Client: Which surface of the target does this binder cover?

Consultant: The target is 2-amino-4-hydroxy-6-hydroxymethyldihydropteridine diphosphokinase from an Actinomycetes bacterium. The 75-residue minibinder covers an exposed helix and the strand beside it, a largely nonpolar patch with acidic edges. All structures and binding outcomes here come from computation, not from measurement.

Client: The target sequence is: MTHAVVAFGANLGERESTIASALTQLDAHDSIDILGVSPLLETIAVGADGPDASHPAYLNGVAIIDTSLTPHAVLAVLHDIEASHGRIRTERWGDRTLDLDLIVHGDHIEDGNLVVPHPRAHERRFVLEPWLEIDPDAEIPGRGRVSALLEGLEA

The starting binder, our first baseline, is: MDRYRERFFERYGKFPEKFPEDVEQIRRLLEEHPDDPEFQDIEKIFRKALEIAKRKGNPALAFVVVSLLLEVAER

Modelled complex:
């Protein structure tokens, strides 16, 4: 069993119900147990010209899971859950009903067809901030402590 | 500003006392809106979360899911 971190975000429809459904489906998998869920963070949606308050805001958070699945198998589960929530791509940056991202999978580092840790996580306050709130010792393999990464973004 | 963070602490910092209260409140709201499609969707998620919590013997996820659904149902 390995601890992994999954980031979630929703900005279309009823965001809270979407997140509740996604977390329920994730925990329903026999090889996944959710250990904790962060507080949610509301963030401004990003459009073609940067932040755009005219679009619905995102609700973001992270879930810490215990799993026997490989990184590839976890990602497959996340993709199935996203698909069941009608992932809609009508524009280049488009609004999305649900995003699920694999952030870290234990200490695994892979940079090929699958990139783990997530290649952008260290730059994303909406991942780092909620994660730090439920795990003060959080680290991204190959990048360092989440607390230090978050401080770097605040400067 | 961070109302979700404040509600998170209020609801989960009082486990397990809050859970039965939140469950009962959702049930009451569902009974008050039997034909509302949004409440019908809430009910489906609610029932599944409770089923999983019972099956796995771990209600921790159900606490989070019930809290989120209660926020929706109370709007």
């Amino acid at each position: 069993m390995t601890h992994a971190v999954v980031a979630f975000g929703a900005n279309l429809g009823e965001r809270e119900s979407t997140i509740a459904s996604a977390l329920t489906q994730l925990d329903a998998h026999d090889s996944i147990d959710i250990l904790g869920v962060s507080p949610l963070l509301e963030t401004i949606a990003v459009g073609a010209d940067g932040p755009d308050a005219s679009h619905p805001a995102y609700l973001n958070g992270v879930a810490i899971i215990d799993t026997s699945l490989t990184p590839h198998a976890v990602l497959a589960v996340l993709h199935d859950i996203e698909a069941s929530h009608g992932r809609i791509r009508t524009e280049r940056w488009g609004d999305r009903t649900l995003d699920l991202d694999l952030i870290v999978h234990g200490d695994h580092i892979e940079d090929g067809n699958l990139v783990v840790p997530h290649p952008r996580a260290h730059e994303r306050r909406f991942v780092l901030e909620p994660w730090l709130e439920i795990d003060p010792d959080a680290e991204i393999p190959g990048r360092g402590r989440v607390s230090a990464l978050l401080e770097g973004l605040e400067a | 500003m961070d109302r979700y963070r404040e509600r998170f602490f209020e609801r989960y910092g009082k486990f397990p006392e809050k859970f039965p209260e939140d469950v009962e409140q959702i049930r009451r709201l569902l009974e008050e809106h039997p034909d509302d499609p949004e409440f019908q969707d809430i009910e489906k998620i609610f029932r599944k979360a409770l089923e999983i919590a019972k099956r796995k013997g771990n209600p921790a996820l159900a606490f989070v899911v019930v809290s989120l659904l209660l926020e929706v149902a109370e709007r």

What happens with Ile42Gln, Leu68Val and Glu71Lys in the binder? Ile42 has no steady contact, Leu68 packs against target Glu16, Ile19 and Ala20, and Glu71 sits near Glu16's like charge.

Consultant: Predicted binding is much weaker, with no reliable pose. Lysine should suit an acidic neighbour, so the shorter valine may be the problem, though the mutations cannot be separated.

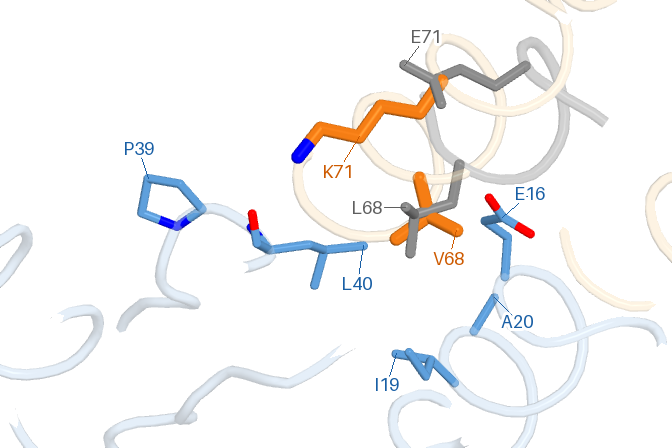
Leu68Val and Glu71Lys near target Glu16, Ile19 and Ala20, with old side chains gray, new ones orange and target residues blue. Only one of the repeated predictions is pictured each time, with dashes for its possible hydrogen bonds; some don't hold up in repeat predictions, and the text doesn't count them.

Client: What about Tyr4Thr, Ile45Met and Arg55Gln? Tyr4 has no stable partner, Ile45 rests on target Ala20 and Ser21, and Arg55 forms a salt bridge with Asp30.

Consultant: This mutant is expected to be a much weaker binder, and its placement is uncertain. Glutamine lacks the charge for that bridge, and flexible methionine may fit the helix less snugly.

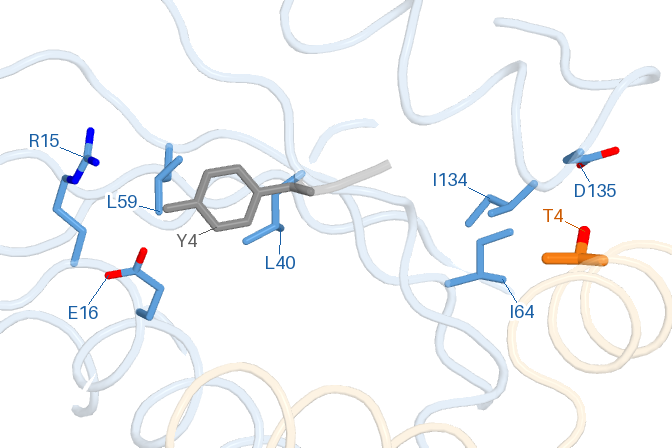
Tyr4Thr with target Arg15, Glu16 and Leu40.

Client: And Arg5Asn, Phe8Tyr and Ile42Val? Only Phe8 has a steady contact, with target Val37.

Consultant: They are predicted to impair binding. Tyr8 lies against target Leu35 and Gly36 instead, while Asn5 grazes Leu35 and Val42 grazes Ser17. Leaving the nonpolar Val37 may cost more than those contacts repay.

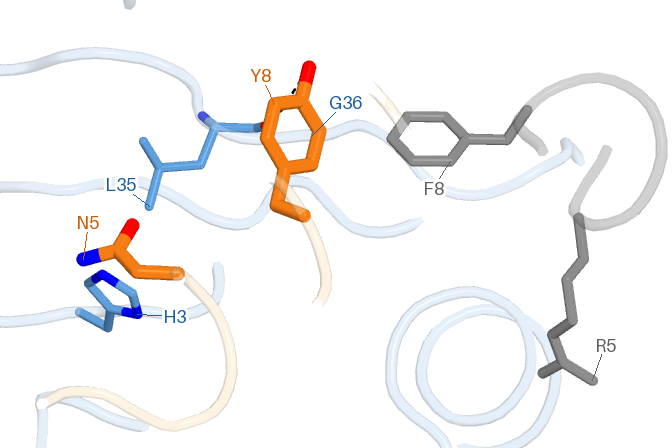
Phe8Tyr and Arg5Asn with target His3, Leu35 and Gly36.

Client: Take Ile52Val, Asn58Tyr and Val65Met. Ile52 covers target Thr24, Asp27 and Ala28, Asn58 brushes Ile34, and Val65 sits on Ala20.

Consultant: Predicted binding is far weaker, and no convincing complex emerges. Tyrosine and methionine both add bulk, which could hold the binder off the surface.

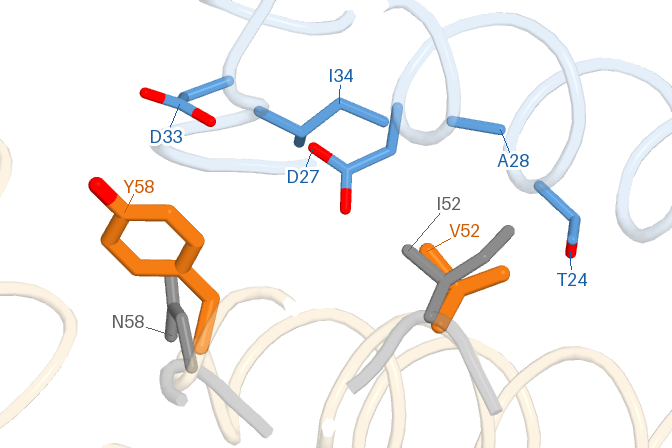
Ile52Val and Asn58Tyr with target Thr24, Asp27, Ala28 and Ile34.

Client: How do Tyr4Ile, His33Ala and Val72Ala fare? The first two positions lack steady contacts, and Val72 only skims target Glu14, Glu16 and Ser17.

Consultant: They are predicted to impair binding severely, leaving no dependable pose. Such sparse contacts do not explain the result.

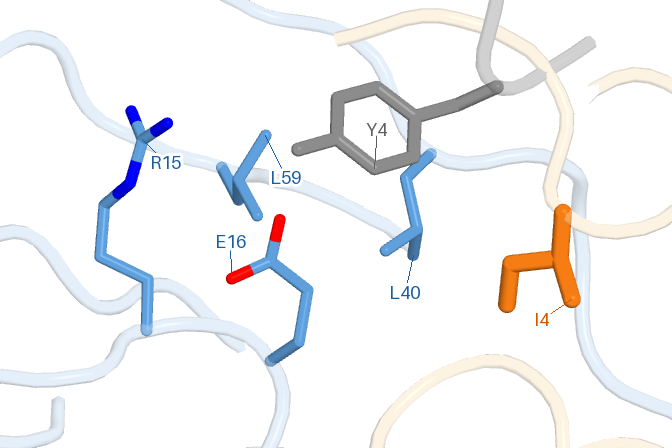
Tyr4Ile with target Arg15, Glu16, Leu40 and Leu59.

Client: Consider Ala49Glu, Arg55Tyr and Leu68Phe. Ala49 just reaches target Thr24, Arg55 pairs with Asp30, and Leu68 lies over Glu16, Ile19 and Ala20.

Consultant: A much weaker binder is expected, with no settled position. Removing a positive charge and adding a negative one probably suits this acidic surface poorly, and phenylalanine may not fit leucine's space.

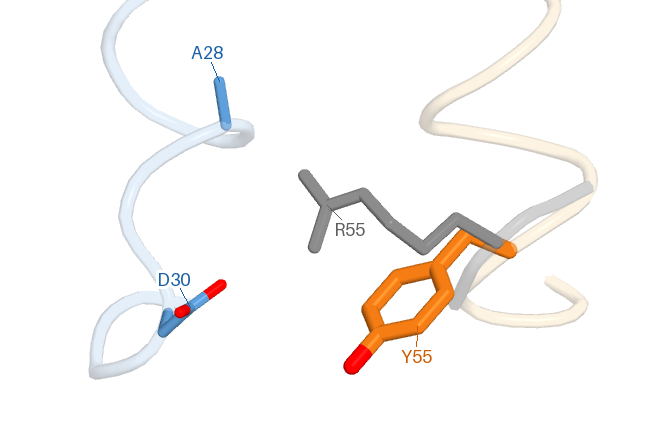
Arg55Tyr with target Ala28 and Asp30.

Client: What of Tyr4Ile, Glu6Arg and Phe8Leu? Of these positions, only Phe8 holds onto the target, at Val37.

Consultant: Predicted binding is weaker. Ile4 meets target His3, Leu35 and Ile64, Leu8 meets Leu35 and Ile134, and Arg6 finds no partner. Like tyrosine earlier, leucine at 8 gives up Val37, suggesting that contact matters.

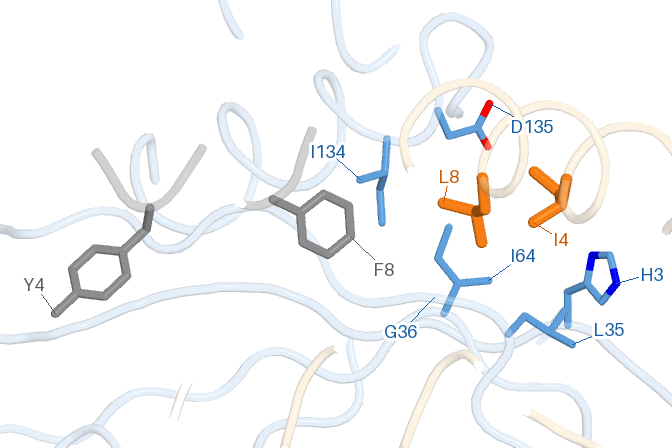
Tyr4Ile and Phe8Leu with target His3, Leu35, Ile64 and Ile134.

Client: Suppose we make Arg3Trp, Phe8Tyr and Lys56Tyr. Arg3 has no steady partner, and Phe8 touches target Val37. Lys56 bridges to Asp27 and Asp33 and hydrogen-bonds to the backbone of Asp27, His29 and Ile32.

Consultant: The mutant is expected to be a far weaker binder, without a trustworthy pose. Lysine's charged amine suits that cluster of carboxylates and backbone oxygens, and tyrosine probably cannot replace it.

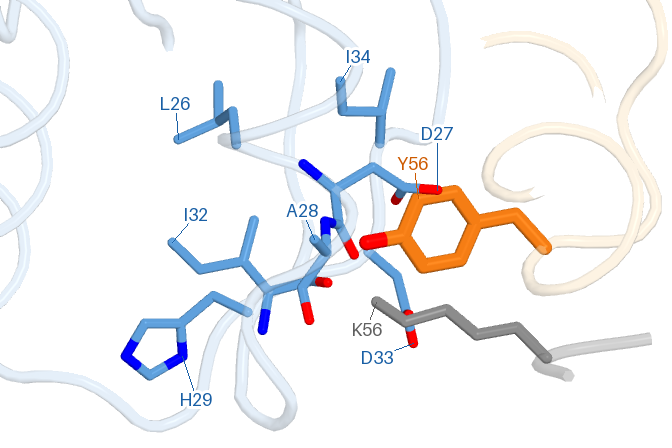
Lys56Tyr with target Asp27, His29, Ile32 and Asp33.

Client: And Ile45Phe, Leu61Gln and Val65Ile? Ile45 contacts target Ala20 and Ser21, Leu61 lies on Leu23, Thr24 and Asp27, and Val65 meets Ala20.

Consultant: These are predicted to impair binding greatly, and the pose is unresolved. Glutamine puts a polar group in a nonpolar site, while two larger side chains may crowd target Ala20.

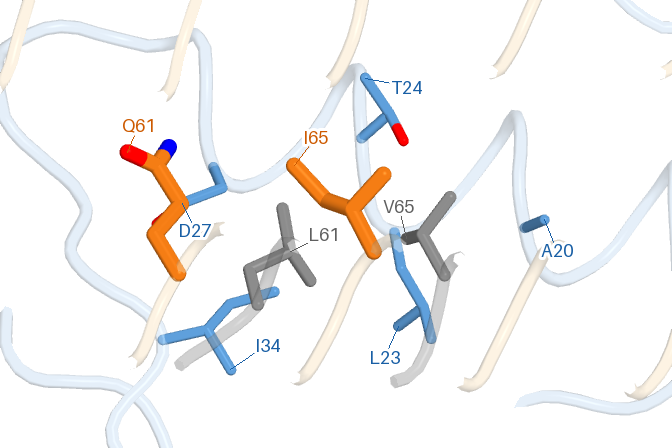
Leu61Gln and Val65Ile with target Ala20, Leu23, Thr24 and Asp27.

Client: How about Ile45Thr, Leu69Met and Val72Ile? Ile45 and Leu69 both rest on target Ala20, while Val72 lightly touches Glu14, Glu16 and Ser17.

Consultant: Predicted binding is much weaker, with no clear docking. Threonine is smaller and more polar than isoleucine, and together with methionine it may loosen the cover over target Ala20.

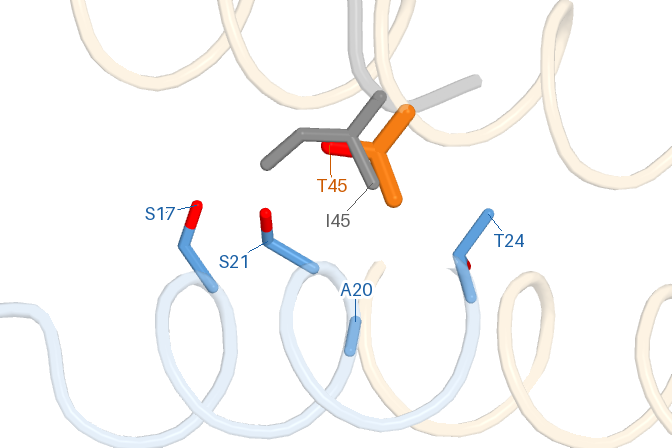
Ile45Thr with target Ser17, Ala20, Ser21 and Thr24.

Client: What do Glu38Gln, Ile45Leu and Asn58Ile do? Glu38 is near the like charge of target Glu14, Ile45 packs on Ala20 and Ser21, and Asn58 grazes Ile34.

Consultant: The mutant is expected to be a much weaker binder and has no reliable pose, despite shedding a repulsion. All four replacements of Ile45 accompany large predicted losses, so its exact shape may matter, but none comes alone.

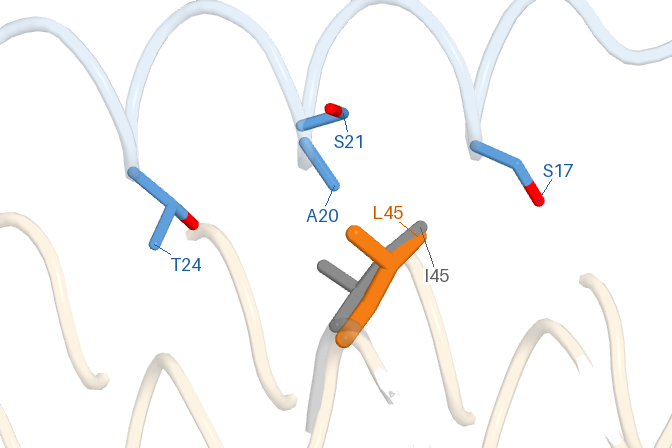
Ile45Leu with target Ser17, Ala20, Ser21 and Thr24.

Client: Take Arg55Gly, Lys56Met and Arg75Asp. The old residues form salt bridges with target Asp30, with Asp27 and Asp33, and with Glu14 and Glu16, respectively.

Consultant: Predicted binding is far weaker, and no placement is convincing. All three positive charges disappear, and Asp75 would probably repel the target's glutamates.

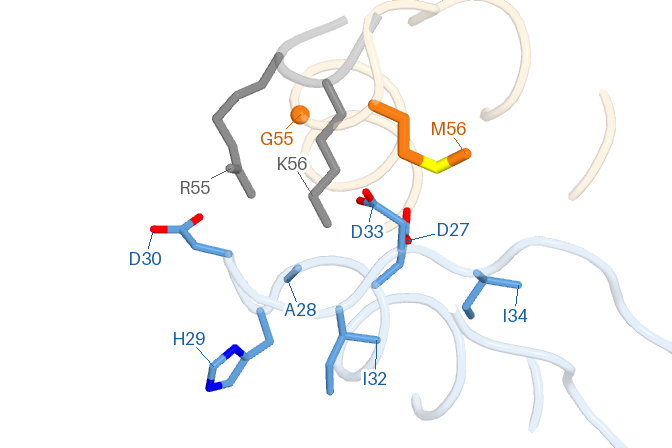
Lys56Met and Arg55Gly with target Asp27, Asp30 and Asp33.

Client: What about Asp41Tyr, Ala60Thr and Val64Ala? Asp41 and Ala60 have no steady contacts, and Val64 touches target Val37.

Consultant: They are predicted to improve binding, and this mutant becomes the baseline. Tyr41 packs against target Ser17 and Arg96, Thr60 against Ile34 and Leu35, and Ala64 keeps Val37. Binder Arg3 also gains a salt bridge with target Asp135. Two idle positions now contribute, and alanine may let the helix sit closer, though no single mutation can take the credit.

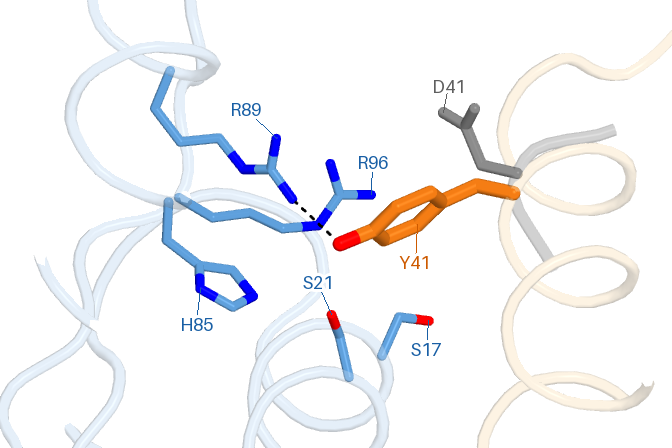
Asp41Tyr with target Ser17, Ser21 and Arg96.

Client: From that baseline, what about Ala64Leu, Leu68Phe and Leu69Gln? Ala64 touches target Val37, Leu68 now contacts Ile19, Ala20 and Leu40, and Leu69 meets Ala20.

Consultant: A much weaker binder is expected, with the pose in doubt. Extra bulk at 64 and 68 could pry the surfaces apart, while glutamine makes a nonpolar contact polar.

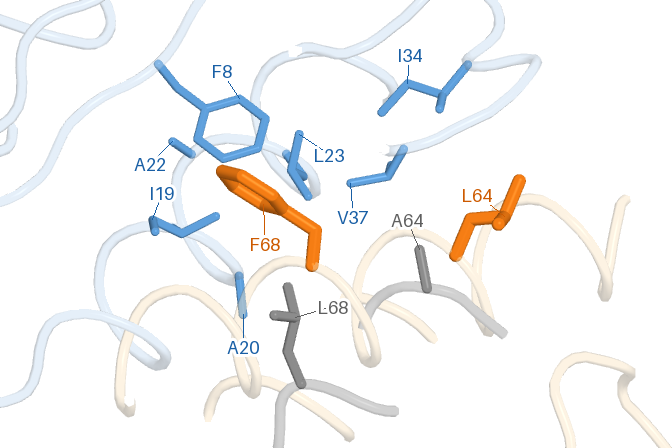
Leu68Phe and Ala64Leu with target Ile19, Ala20, Leu23 and Val37.

Client: And Lys48Arg, Asn58Trp and Leu61Ser? Lys48 leans on target Thr24, Asn58 skims Asp27, Asp33 and Ile34, and Leu61 covers Leu23, Thr24 and Asp27.

Consultant: They are predicted to impair binding sharply, leaving no credible pose. Serine, like glutamine before it, probably forfeits leucine's nonpolar packing, and tryptophan may suit the polar surroundings of 58 poorly.

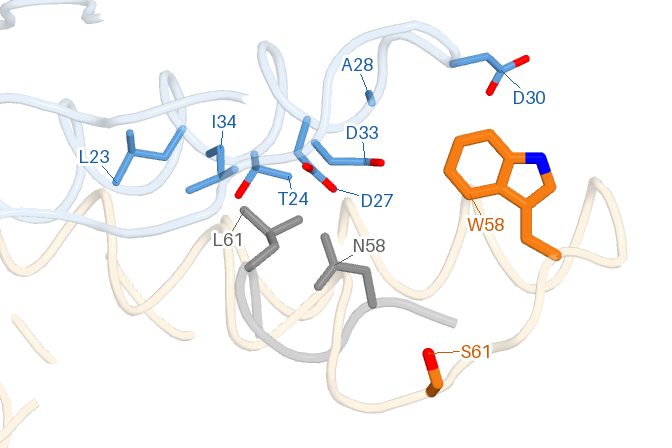
Asn58Trp and Leu61Ser with target Leu23, Thr24, Asp27 and Ile34.

Client: Consider Arg5Gln, Ile52Val and Ala73Val. Arg5 now makes a backbone-to-backbone hydrogen bond with target Leu35, Ile52 rests on Asp27 and Ala28, and Ala73 has no steady contact.

Consultant: Predicted binding is stronger, so all three enter the baseline. Gln5 keeps the hydrogen bond and also packs against target Leu35, Val52 retains both partners, and Val73 finds none. Elsewhere, binder Asp2 hydrogen-bonds to target His3, Ala49 settles on Thr24, and Arg55 bonds to Ala28's backbone. The smaller valine may permit a closer fit, which would point to its companion mutations as the trouble in the earlier Ile52Val mutant.

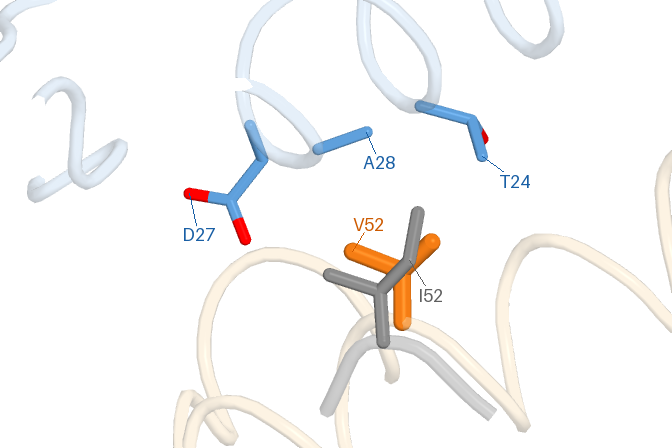
Ile52Val with target Thr24, Asp27 and Ala28.

Client: What happens with Phe19Leu, Lys48Arg and Val72Ala? Phe19 has no steady target contact, Lys48 rests on target Thr24, and Val72 now packs against Glu16.

Consultant: This mutant is expected to be a weaker binder. Leu19 stays uninvolved, Arg48 only brushes target Thr24 and Ala28, and Ala72 hardly reaches Glu16. Binder Val52 gains Thr24, but it and Lys56 lose their packing on Asp27, and binder Arg75 nears the like charge of target Arg15. A looser fit along the helix is the likely cost.

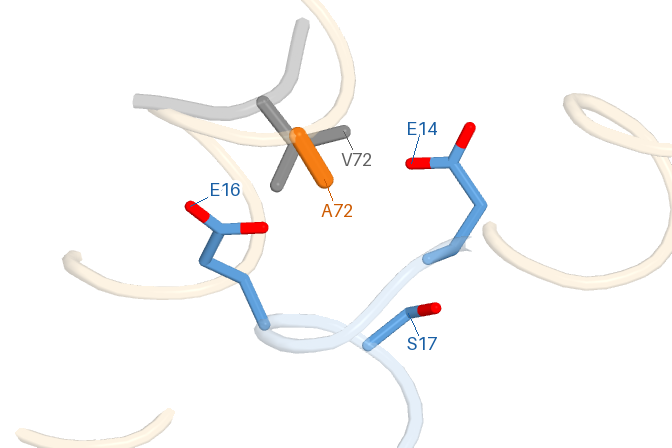
Val72Ala with target Glu14, Glu16 and Ser17.

Client: Which design is best overall?

Consultant: The one combining Asp41Tyr, Ala60Thr and Val64Ala with Arg5Gln, Ile52Val and Ala73Val. Its predicted binding is much stronger than the starting design's, with a confidently modelled interface.

Its sequence is: MDRYQERFFERYGKFPEKFPEDVEQIRRLLEEHPDDPEFQYIEKIFRKALEVAKRKGNPTLAFAVVSLLLEVVER

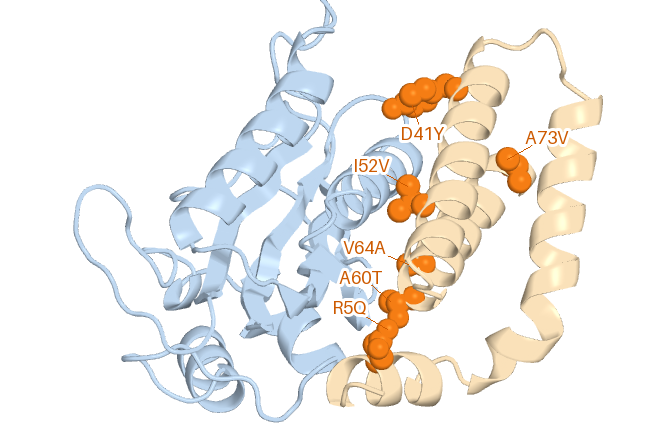
The whole final complex, with the target pale blue, the binder pale orange and side chains that differ from the start as orange spheres.

Client: So what does this target want from a binder?

Consultant: The predictions favor close nonpolar packing around target Ala20, Leu23 and Thr24, supplied by binder Ile45, Leu61, Val65, Leu68 and Leu69, with compact Ala49 and Val52 alongside. Over the target's strand, from Ile34 to Val37, they favor Phe8, Thr60, a small Ala64 and Gln5 with its backbone bond. Binder Tyr4, Arg7 and Arg11 extend the final interface to target Glu133 through Pro136. Tyr41 is retained but has no steady contact in the final model.

At the acidic edges they favor positive side chains: binder Lys56 at target Asp27 and Asp33, Arg55 at Asp30, and Arg75 at Glu14 and Glu16. Binder Asn58 adds hydrogen bonds to target Asp27 and the Ile34 backbone.

They disfavor removing those charges, putting polar residues at binder positions 45, 61 or 69, and adding bulk at 58, 64, 65 or 68. Since every mutant carries three mutations, each of these preferences is an inference from combinations.